Designing a nanobody against a DUF2249 domain

How does a binder grip a site that mixes exposed backbone, oily side chains and charges? On this DUF2249 domain-containing protein from Pseudomonadota, a strand offers hydrogen-bonding groups alongside leucines and isoleucine, with arginines and an aspartate nearby. Covering nonpolar surface releases water favorably, while covering polar groups has a cost unless they find new partners.

Target sequence: MNNSHPHILLDVRGLEAPEPLERVLDALAVLPLGQRLCMLIDREPHPLYGILDNNHFQYQVATLPDHRYQILIWHKD

Starting nanobody: QVKLEESGGGLVQAGGSLRLSCAASERISGRSFMAWFRQAPGAEREFVAVIIWGDGEAYYADSVKGRFTISRDNAKVTVYLQMNNLKREDTAVYFCAVKRGDIVYLIPGSFDYWGQGTQVTVSS

In silico complex, binder last:
Amino acid sequence: MNNSHPHILLDVRGLEAPEPLERVLDALAVLPLGQRLCMLIDREPHPLYGILDNNHFQYQVATLPDHRYQILIWHKD
Amino acid sequence: QVKLEESGGGLVQAGGSLRLSCAASERISGRSFMAWFRQAPGAEREFVAVIIWGDGEAYYADSVKGRFTISRDNAKVTVYLQMNNLKREDTAVYFCAVKRGDIVYLIPGSFDYWGQGTQVTVSS
């Protein structure tokens, strides 16, 4: 299992929709192959998952206490 | 503008422990990242650990995960690095750094302010 740390951290907690989605998509547009972006958000970003799937990203979702979510994102192959 | 002062470095035997401190000269926004980097002789400065100032969530380089713990004291505006089970490979100058804002790349060029560094030497 790959336990590598993320290369980019993005903290969008406290931002109102649609800012979190816009911020992560902007960051993903320039994400280098082989690097991982970790997004911290205070609610589960359901609309993001379909976008990631359709755009050939892989991701892992971790639920943390106090309504915190970590979404680790990287390019599929 | 932000001044960072590291302390706590020194000589320690392999297997031993050391705690580094980095005090900031002014209040750090919750939307900020504080990190430790290190540089061994002849090597590039490398990422060690980062903490999100607001909530204390931390991330570590693979080489130190499970041995090092980054933490912060909001009232003292200080970040710490607890280093346990030290190895010769951990010998380096350790630097504290700050990145303001909501995104950071875990490379030296992404950080806005740096401390002077503190030497950690691990003897066998």

Numbering runs sequentially along each chain, rather than by an antibody scheme. All structures and outcomes here are computed, and none has been confirmed by experiment.

At the start, the binder's CDR3 loop pairs backbone to backbone with target His7, Leu9 and Asp11, while CDR2 reaches target Leu40, Arg13 and Arg68. Each mutant carries one or more swaps in the binder and is compared with the working design, the best one up to that point.

Is the I52G mutant predicted to be a better binder than the starting design?

Result: No, a far poorer one. Binder Ile52 in CDR2 rests against target Leu40, and with glycine the complex cannot be modelled reliably. Removing the side chain probably costs nonpolar contact and loosens the loop. Ile52 stays.

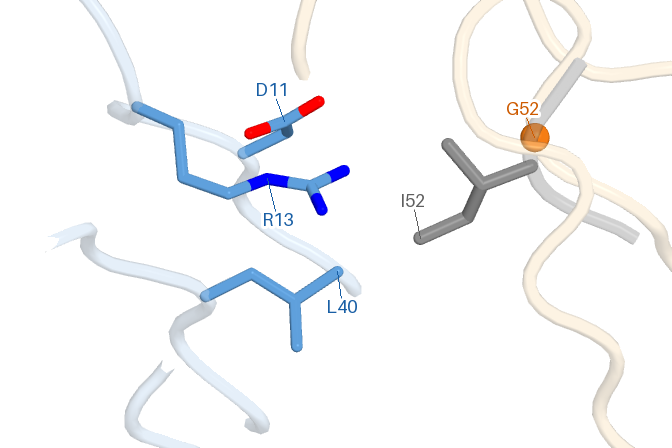
I52G near target Asp11, Arg13 and Leu40, with the old side chain in gray, the new in orange and target residues in blue. Throughout, dashed lines are the polar contacts of just the one model drawn; the description keeps to bonds found in a majority of the models.

Should V104I be considered a gain of predicted binding?

Result: No, it loses modelled binding. Either residue at this CDR3 position pairs with the backbone of target Leu9 and touches its side chain, and binder Ile52 now reaches that leucine too. The contacts do not explain the loss, though the extra carbon may fit awkwardly. Val104 stays.

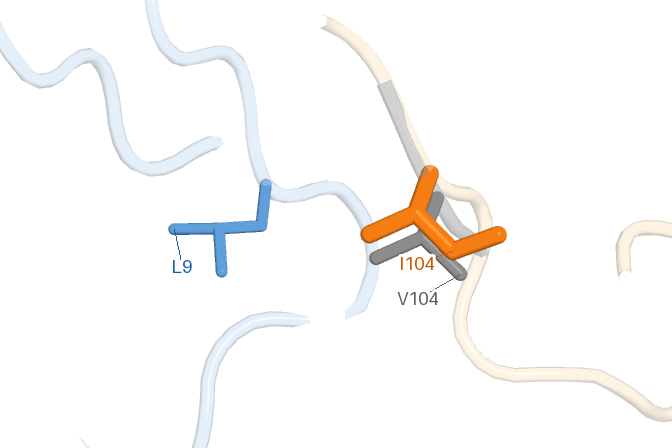
V104I beside target Leu9.

Do I28T and Y59F together weaken the modelled interaction?

Result: No, it is predicted to tighten. Binder position 28 in CDR1 makes no lasting contact either way. In CDR2, Phe59 keeps tyrosine's contacts with target Pro6, Leu9, Cys38 and Gln70 but drops the hydrogen bond to Gln70. Binder Arg31 gains a salt bridge to target Asp11. A plain ring may suit this largely nonpolar patch, although this mutant cannot separate the swaps. Both enter the working design.

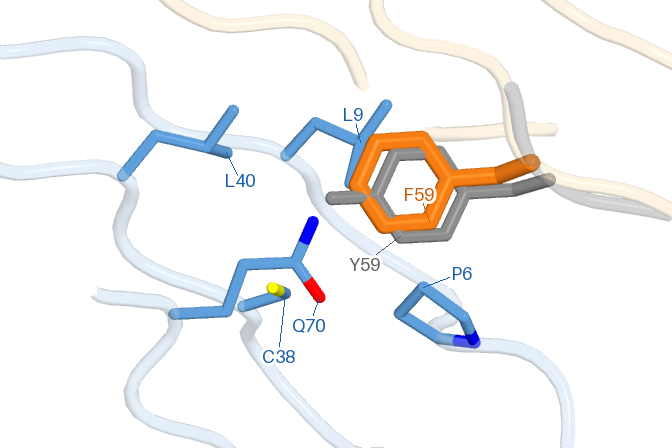
Y59F among target Pro6, Leu9, Cys38, Leu40 and Gln70.

Does Y105R leave predicted binding unchanged?

Result: Yes, essentially. Arginine at this CDR3 position lies against target Ile8 as tyrosine does, and adds a hydrogen bond to target Gln35. Its long carbon stem may stand in for the ring, while an exposed hydrogen bond often earns little. Tyr105 stays.

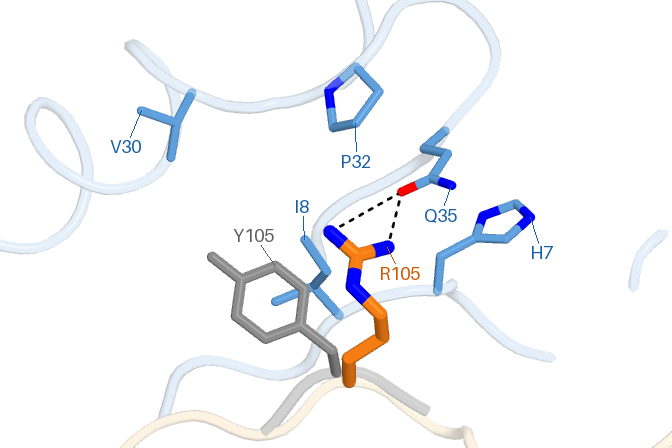
Y105R near target His7, Ile8 and Gln35.

What would you expect D55E to do to binding strength?

Result: The prediction is that it strengthens it. Binder Asp55 in CDR2 forms salt bridges with target Arg13 and Arg68, whereas the longer Glu55 simply leans on Arg68. Some contacts elsewhere also disappear, so the contacts offer no clear reason for the gain. In the new model, binder Glu57 pairs with both arginines. D55E joins the working design.

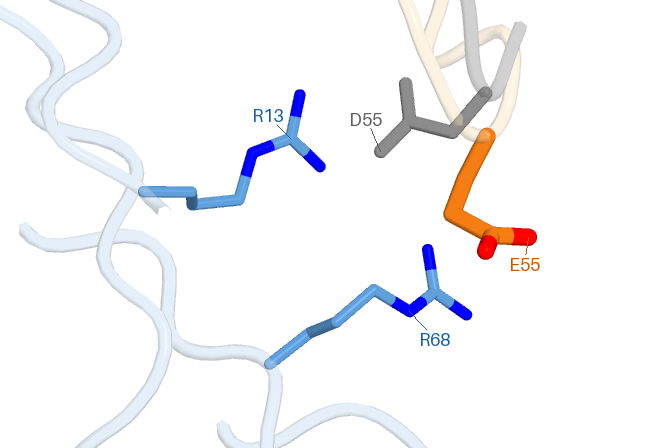
D55E beside target Arg13 and Arg68.

Are E57Q and L106S together expected to increase affinity?

Result: No, a large decrease is expected. In CDR2, Gln57 trades the salt bridges to target Arg13 and Arg68, and contact with Leu40, for a hydrogen bond to target Gln70. In CDR3, Ser106 keeps the backbone pairing with target His7 and bonds to the Pro6 backbone, but loses leucine's packing against His7 and Leu9. Binder Val50 also leaves target Leu9. Lost nonpolar contact may matter, but neither swap can be blamed alone. Both are dropped.

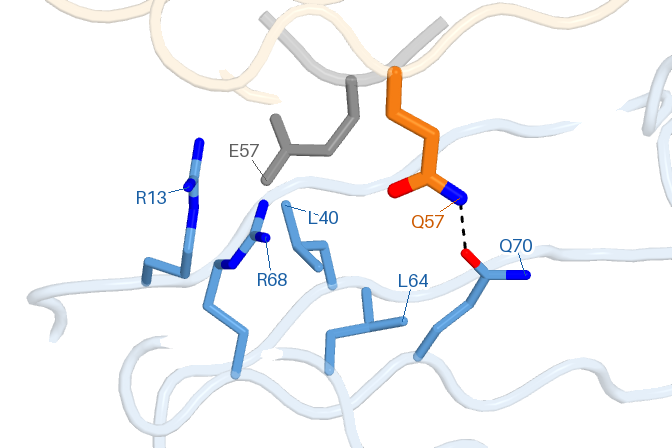
E57Q near target Arg13, Leu40, Arg68 and Gln70.

Does combining F33V and L106E give a better predicted binder than the working design?

Result: No, a much poorer one, with no dependable model of the complex. Binder Phe33 in CDR1 and Leu106 both normally touch target Leu9. Shrinking one and charging the other plausibly strips that leucine of its cover, though their shares are unknown. Neither is kept.

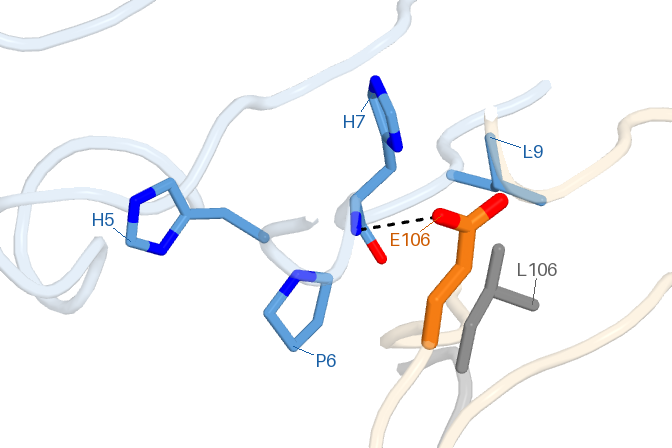
L106E near target His5, Pro6, His7 and Leu9.

Does restoring tyrosine with F59Y count as a gain in modelled binding?

Result: No, predicted binding falls. Binder Tyr59 regains the hydrogen bond to target Gln70 and still touches Pro6 and Leu9, but loses Cys38. This isolated reversal supports phenylalanine's part in the earlier gain; perhaps the hydroxyl's bond does not repay its removal from water. Phe59 stays.

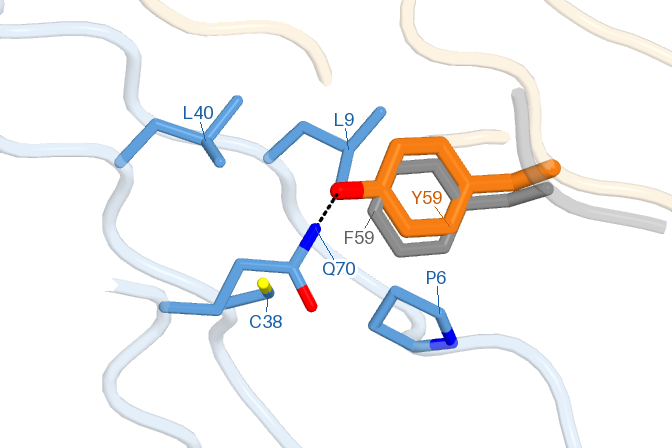
F59Y among target Pro6, Leu9, Cys38 and Gln70.

Does F59Y with Y105V weaken the computed interaction?

Result: No, it is predicted to be essentially unaffected. Binder Tyr59 bonds to target Gln70 and this time retains Cys38. Val105 touches target His7 instead of Ile8, while binder Leu106 loses its packing against His7. Since F59Y alone is unfavorable, valine may compensate, but it is not tested by itself. Neither swap is adopted.

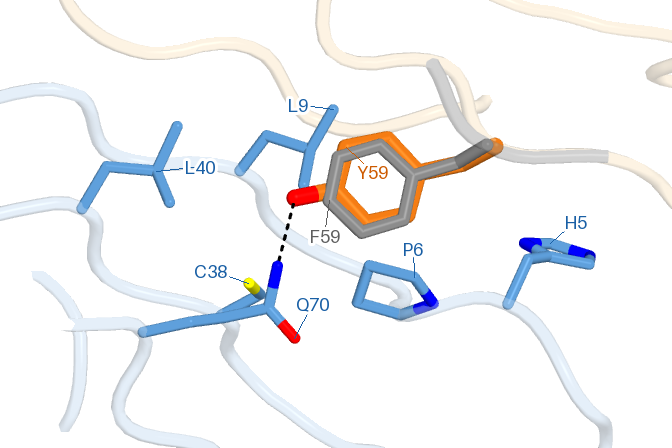
F59Y near target His5, Pro6, Leu9, Cys38 and Gln70.

Do F59Y and D102E together leave modelled binding unchanged?

Result: No, predicted binding goes down. In CDR3, Glu102 preserves aspartate's backbone bond to target Asp11 and salt bridge to Arg23. Binder Tyr59 adds its bond to target Gln70 and keeps Cys38, so losing that cysteine cannot be the whole problem with tyrosine. F59Y could account for the decline, leaving the effect of D102E uncertain. Both are dropped.

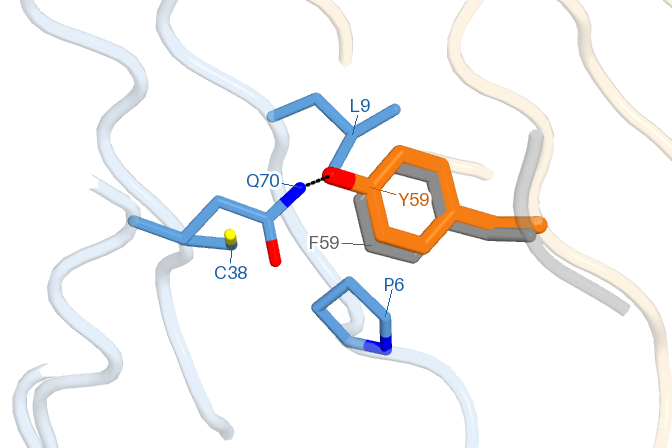
F59Y beside target Pro6, Leu9, Cys38 and Gln70.

What should F33V alone do to the strength of binding?

Result: It is predicted to weaken it. Binder Phe33 reaches target Leu9, while the shorter valine makes no consistent contact, and binder Val104 also loses its packing there. The large ring seems to hold this nonpolar cluster together. The loss is milder than with L106E added, suggesting that glutamate does harm too. Phe33 stays.

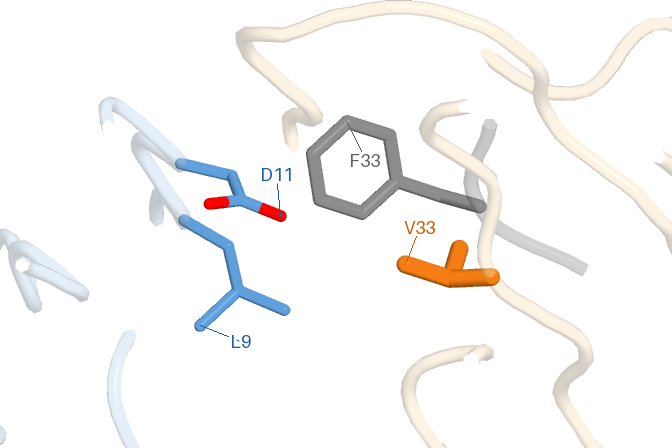
F33V near target Leu9 and Asp11.

Is an increase in affinity expected from E55H with E57Q?

Result: No, a decrease is expected. Binder His55 touches and hydrogen-bonds to target Arg13 and Arg68. Gln57 keeps target Leu40 and bonds to Gln70, but forfeits the salt bridges. Binder Val50 again leaves target Leu9. Removing both acids beside the arginines may be costly, though the swaps are not separated. Neither is kept.

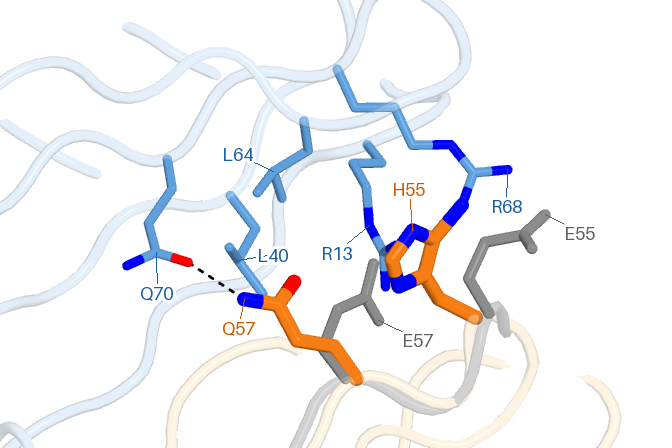
E55H and E57Q near target Arg13, Leu40, Arg68 and Gln70.

Is the D102L version predicted to bind better than the working design?

Result: Yes, it is the better binder in the model. Leu102 keeps the backbone bond to target Asp11 and replaces the salt bridge to Arg23 with packing against target Leu15 and Arg23. Arginine has a nonpolar stem, and covering it along with a leucine appears to be worth more than an exposed charge pair. D102L joins the working design.

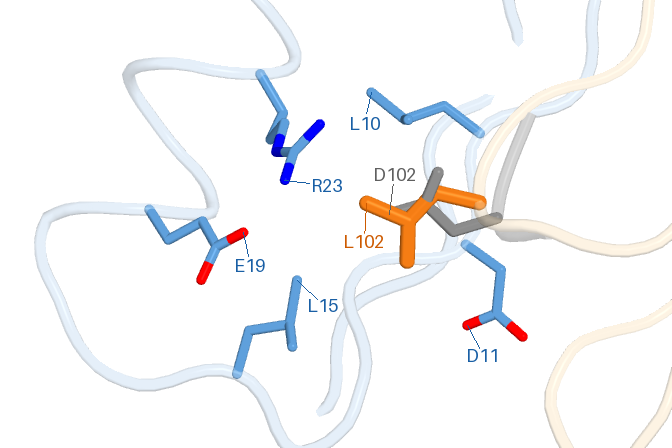
D102L among target Leu10, Asp11, Leu15, Glu19 and Arg23.

Should I103T be classed as a gain in computed binding?

Result: No, it is a predicted loss. Binder Ile103 in CDR3 nestles against target Ile8 and Leu10, whereas threonine only grazes the strand. Although similarly branched, it is probably too short and polar for this patch. Ile103 stays.

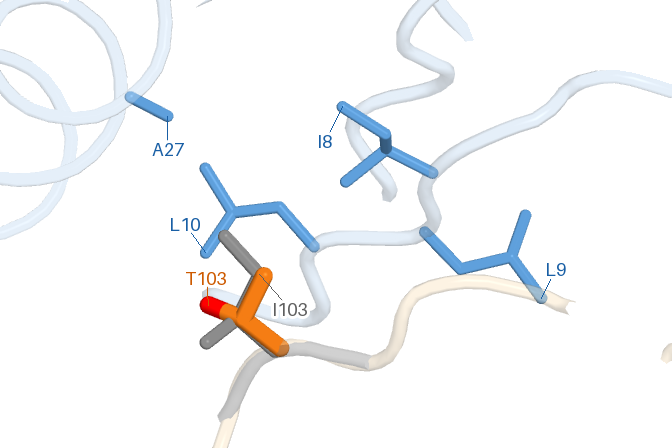
I103T near target Ile8, Leu9, Leu10 and Ala27.

Does E57P weaken the predicted interaction?

Result: No, the modelled interaction is about the same. Binder Pro57 retains contact with target Leu40 while giving up the salt bridges to Arg13 and Arg68. Those bridges therefore look dispensable here, and their loss alone is unlikely to explain the mutants carrying E57Q. Proline's nonpolar, rigid ring may compensate. Glu57 stays.

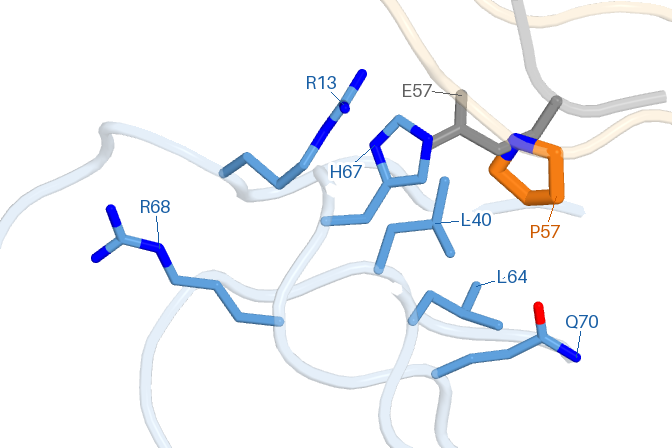
E57P near target Arg13, Leu40, Arg68 and Gln70.

Does L106P leave computed binding where it is?

Result: No, predicted binding drops sharply. Binder Pro106 touches target Pro6, His7 and Ile8, but loses Leu9 and the backbone bond to His7. Proline has no amide hydrogen to donate, which probably disrupts the strand pairing. Binder Phe47, Val50 and Phe59 also lose contacts. Leu106 stays.

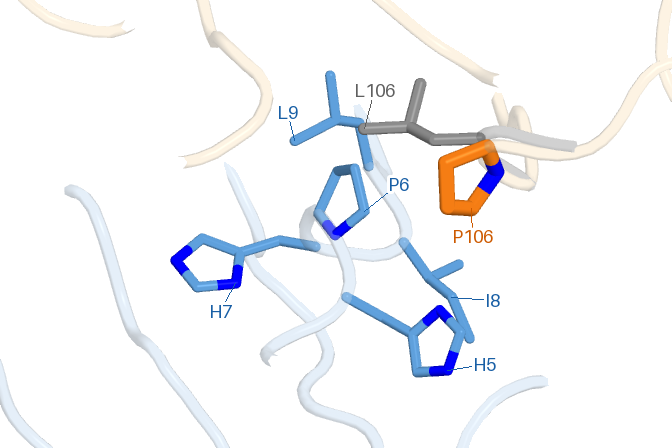
L106P beside target His5, Pro6, His7, Ile8 and Leu9.

The best design overall carries I28T, D55E, Y59F and D102L. It is predicted to bind far better than the start, and its interface is modelled with confidence.

Final nanobody: QVKLEESGGGLVQAGGSLRLSCAASERTSGRSFMAWFRQAPGAEREFVAVIIWGEGEAFYADSVKGRFTISRDNAKVTVYLQMNNLKREDTAVYFCAVKRGLIVYLIPGSFDYWGQGTQVTVSS

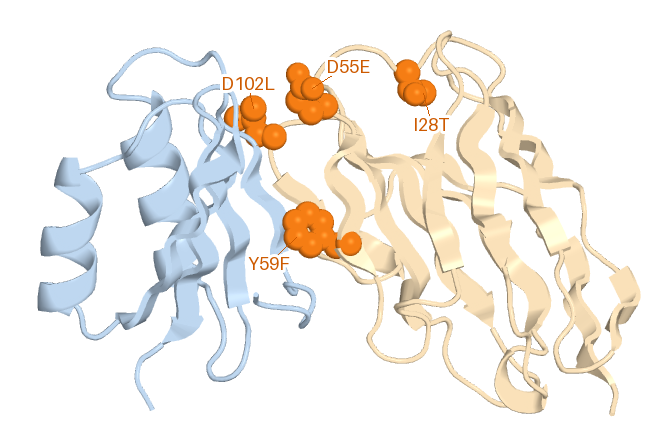
The final complex, with the target in pale blue, the binder in pale orange and side chains that differ from the start as orange spheres.

For this target, the predictions favor backbone pairing surrounded by well-fitted nonpolar side chains. Binder positions 102, 104 and 106 pair with target Asp11, Leu9 and His7, and do best with leucine, valine and leucine respectively. Ile103 covers target Ile8 and Leu10, while Phe33, Val50, Ile52 and Phe59 gather around target Leu9, with Ile52 also reaching Leu40. Binder Arg31 supplies polar contacts to target Asp11 and Arg13. Near the target arginines, glutamate is favored over aspartate at 55, and 57 accepts glutamate or proline. Position 105 is also tolerant.

The predictions argue against shrinking 33, 52 or 103, enlarging 104, adding a hydroxyl to Phe59, or putting proline at 106. Polar residues at 106 also look risky, though they appear only in combined swaps. An added hydrogen bond or salt bridge is no guarantee of better predicted binding at this site.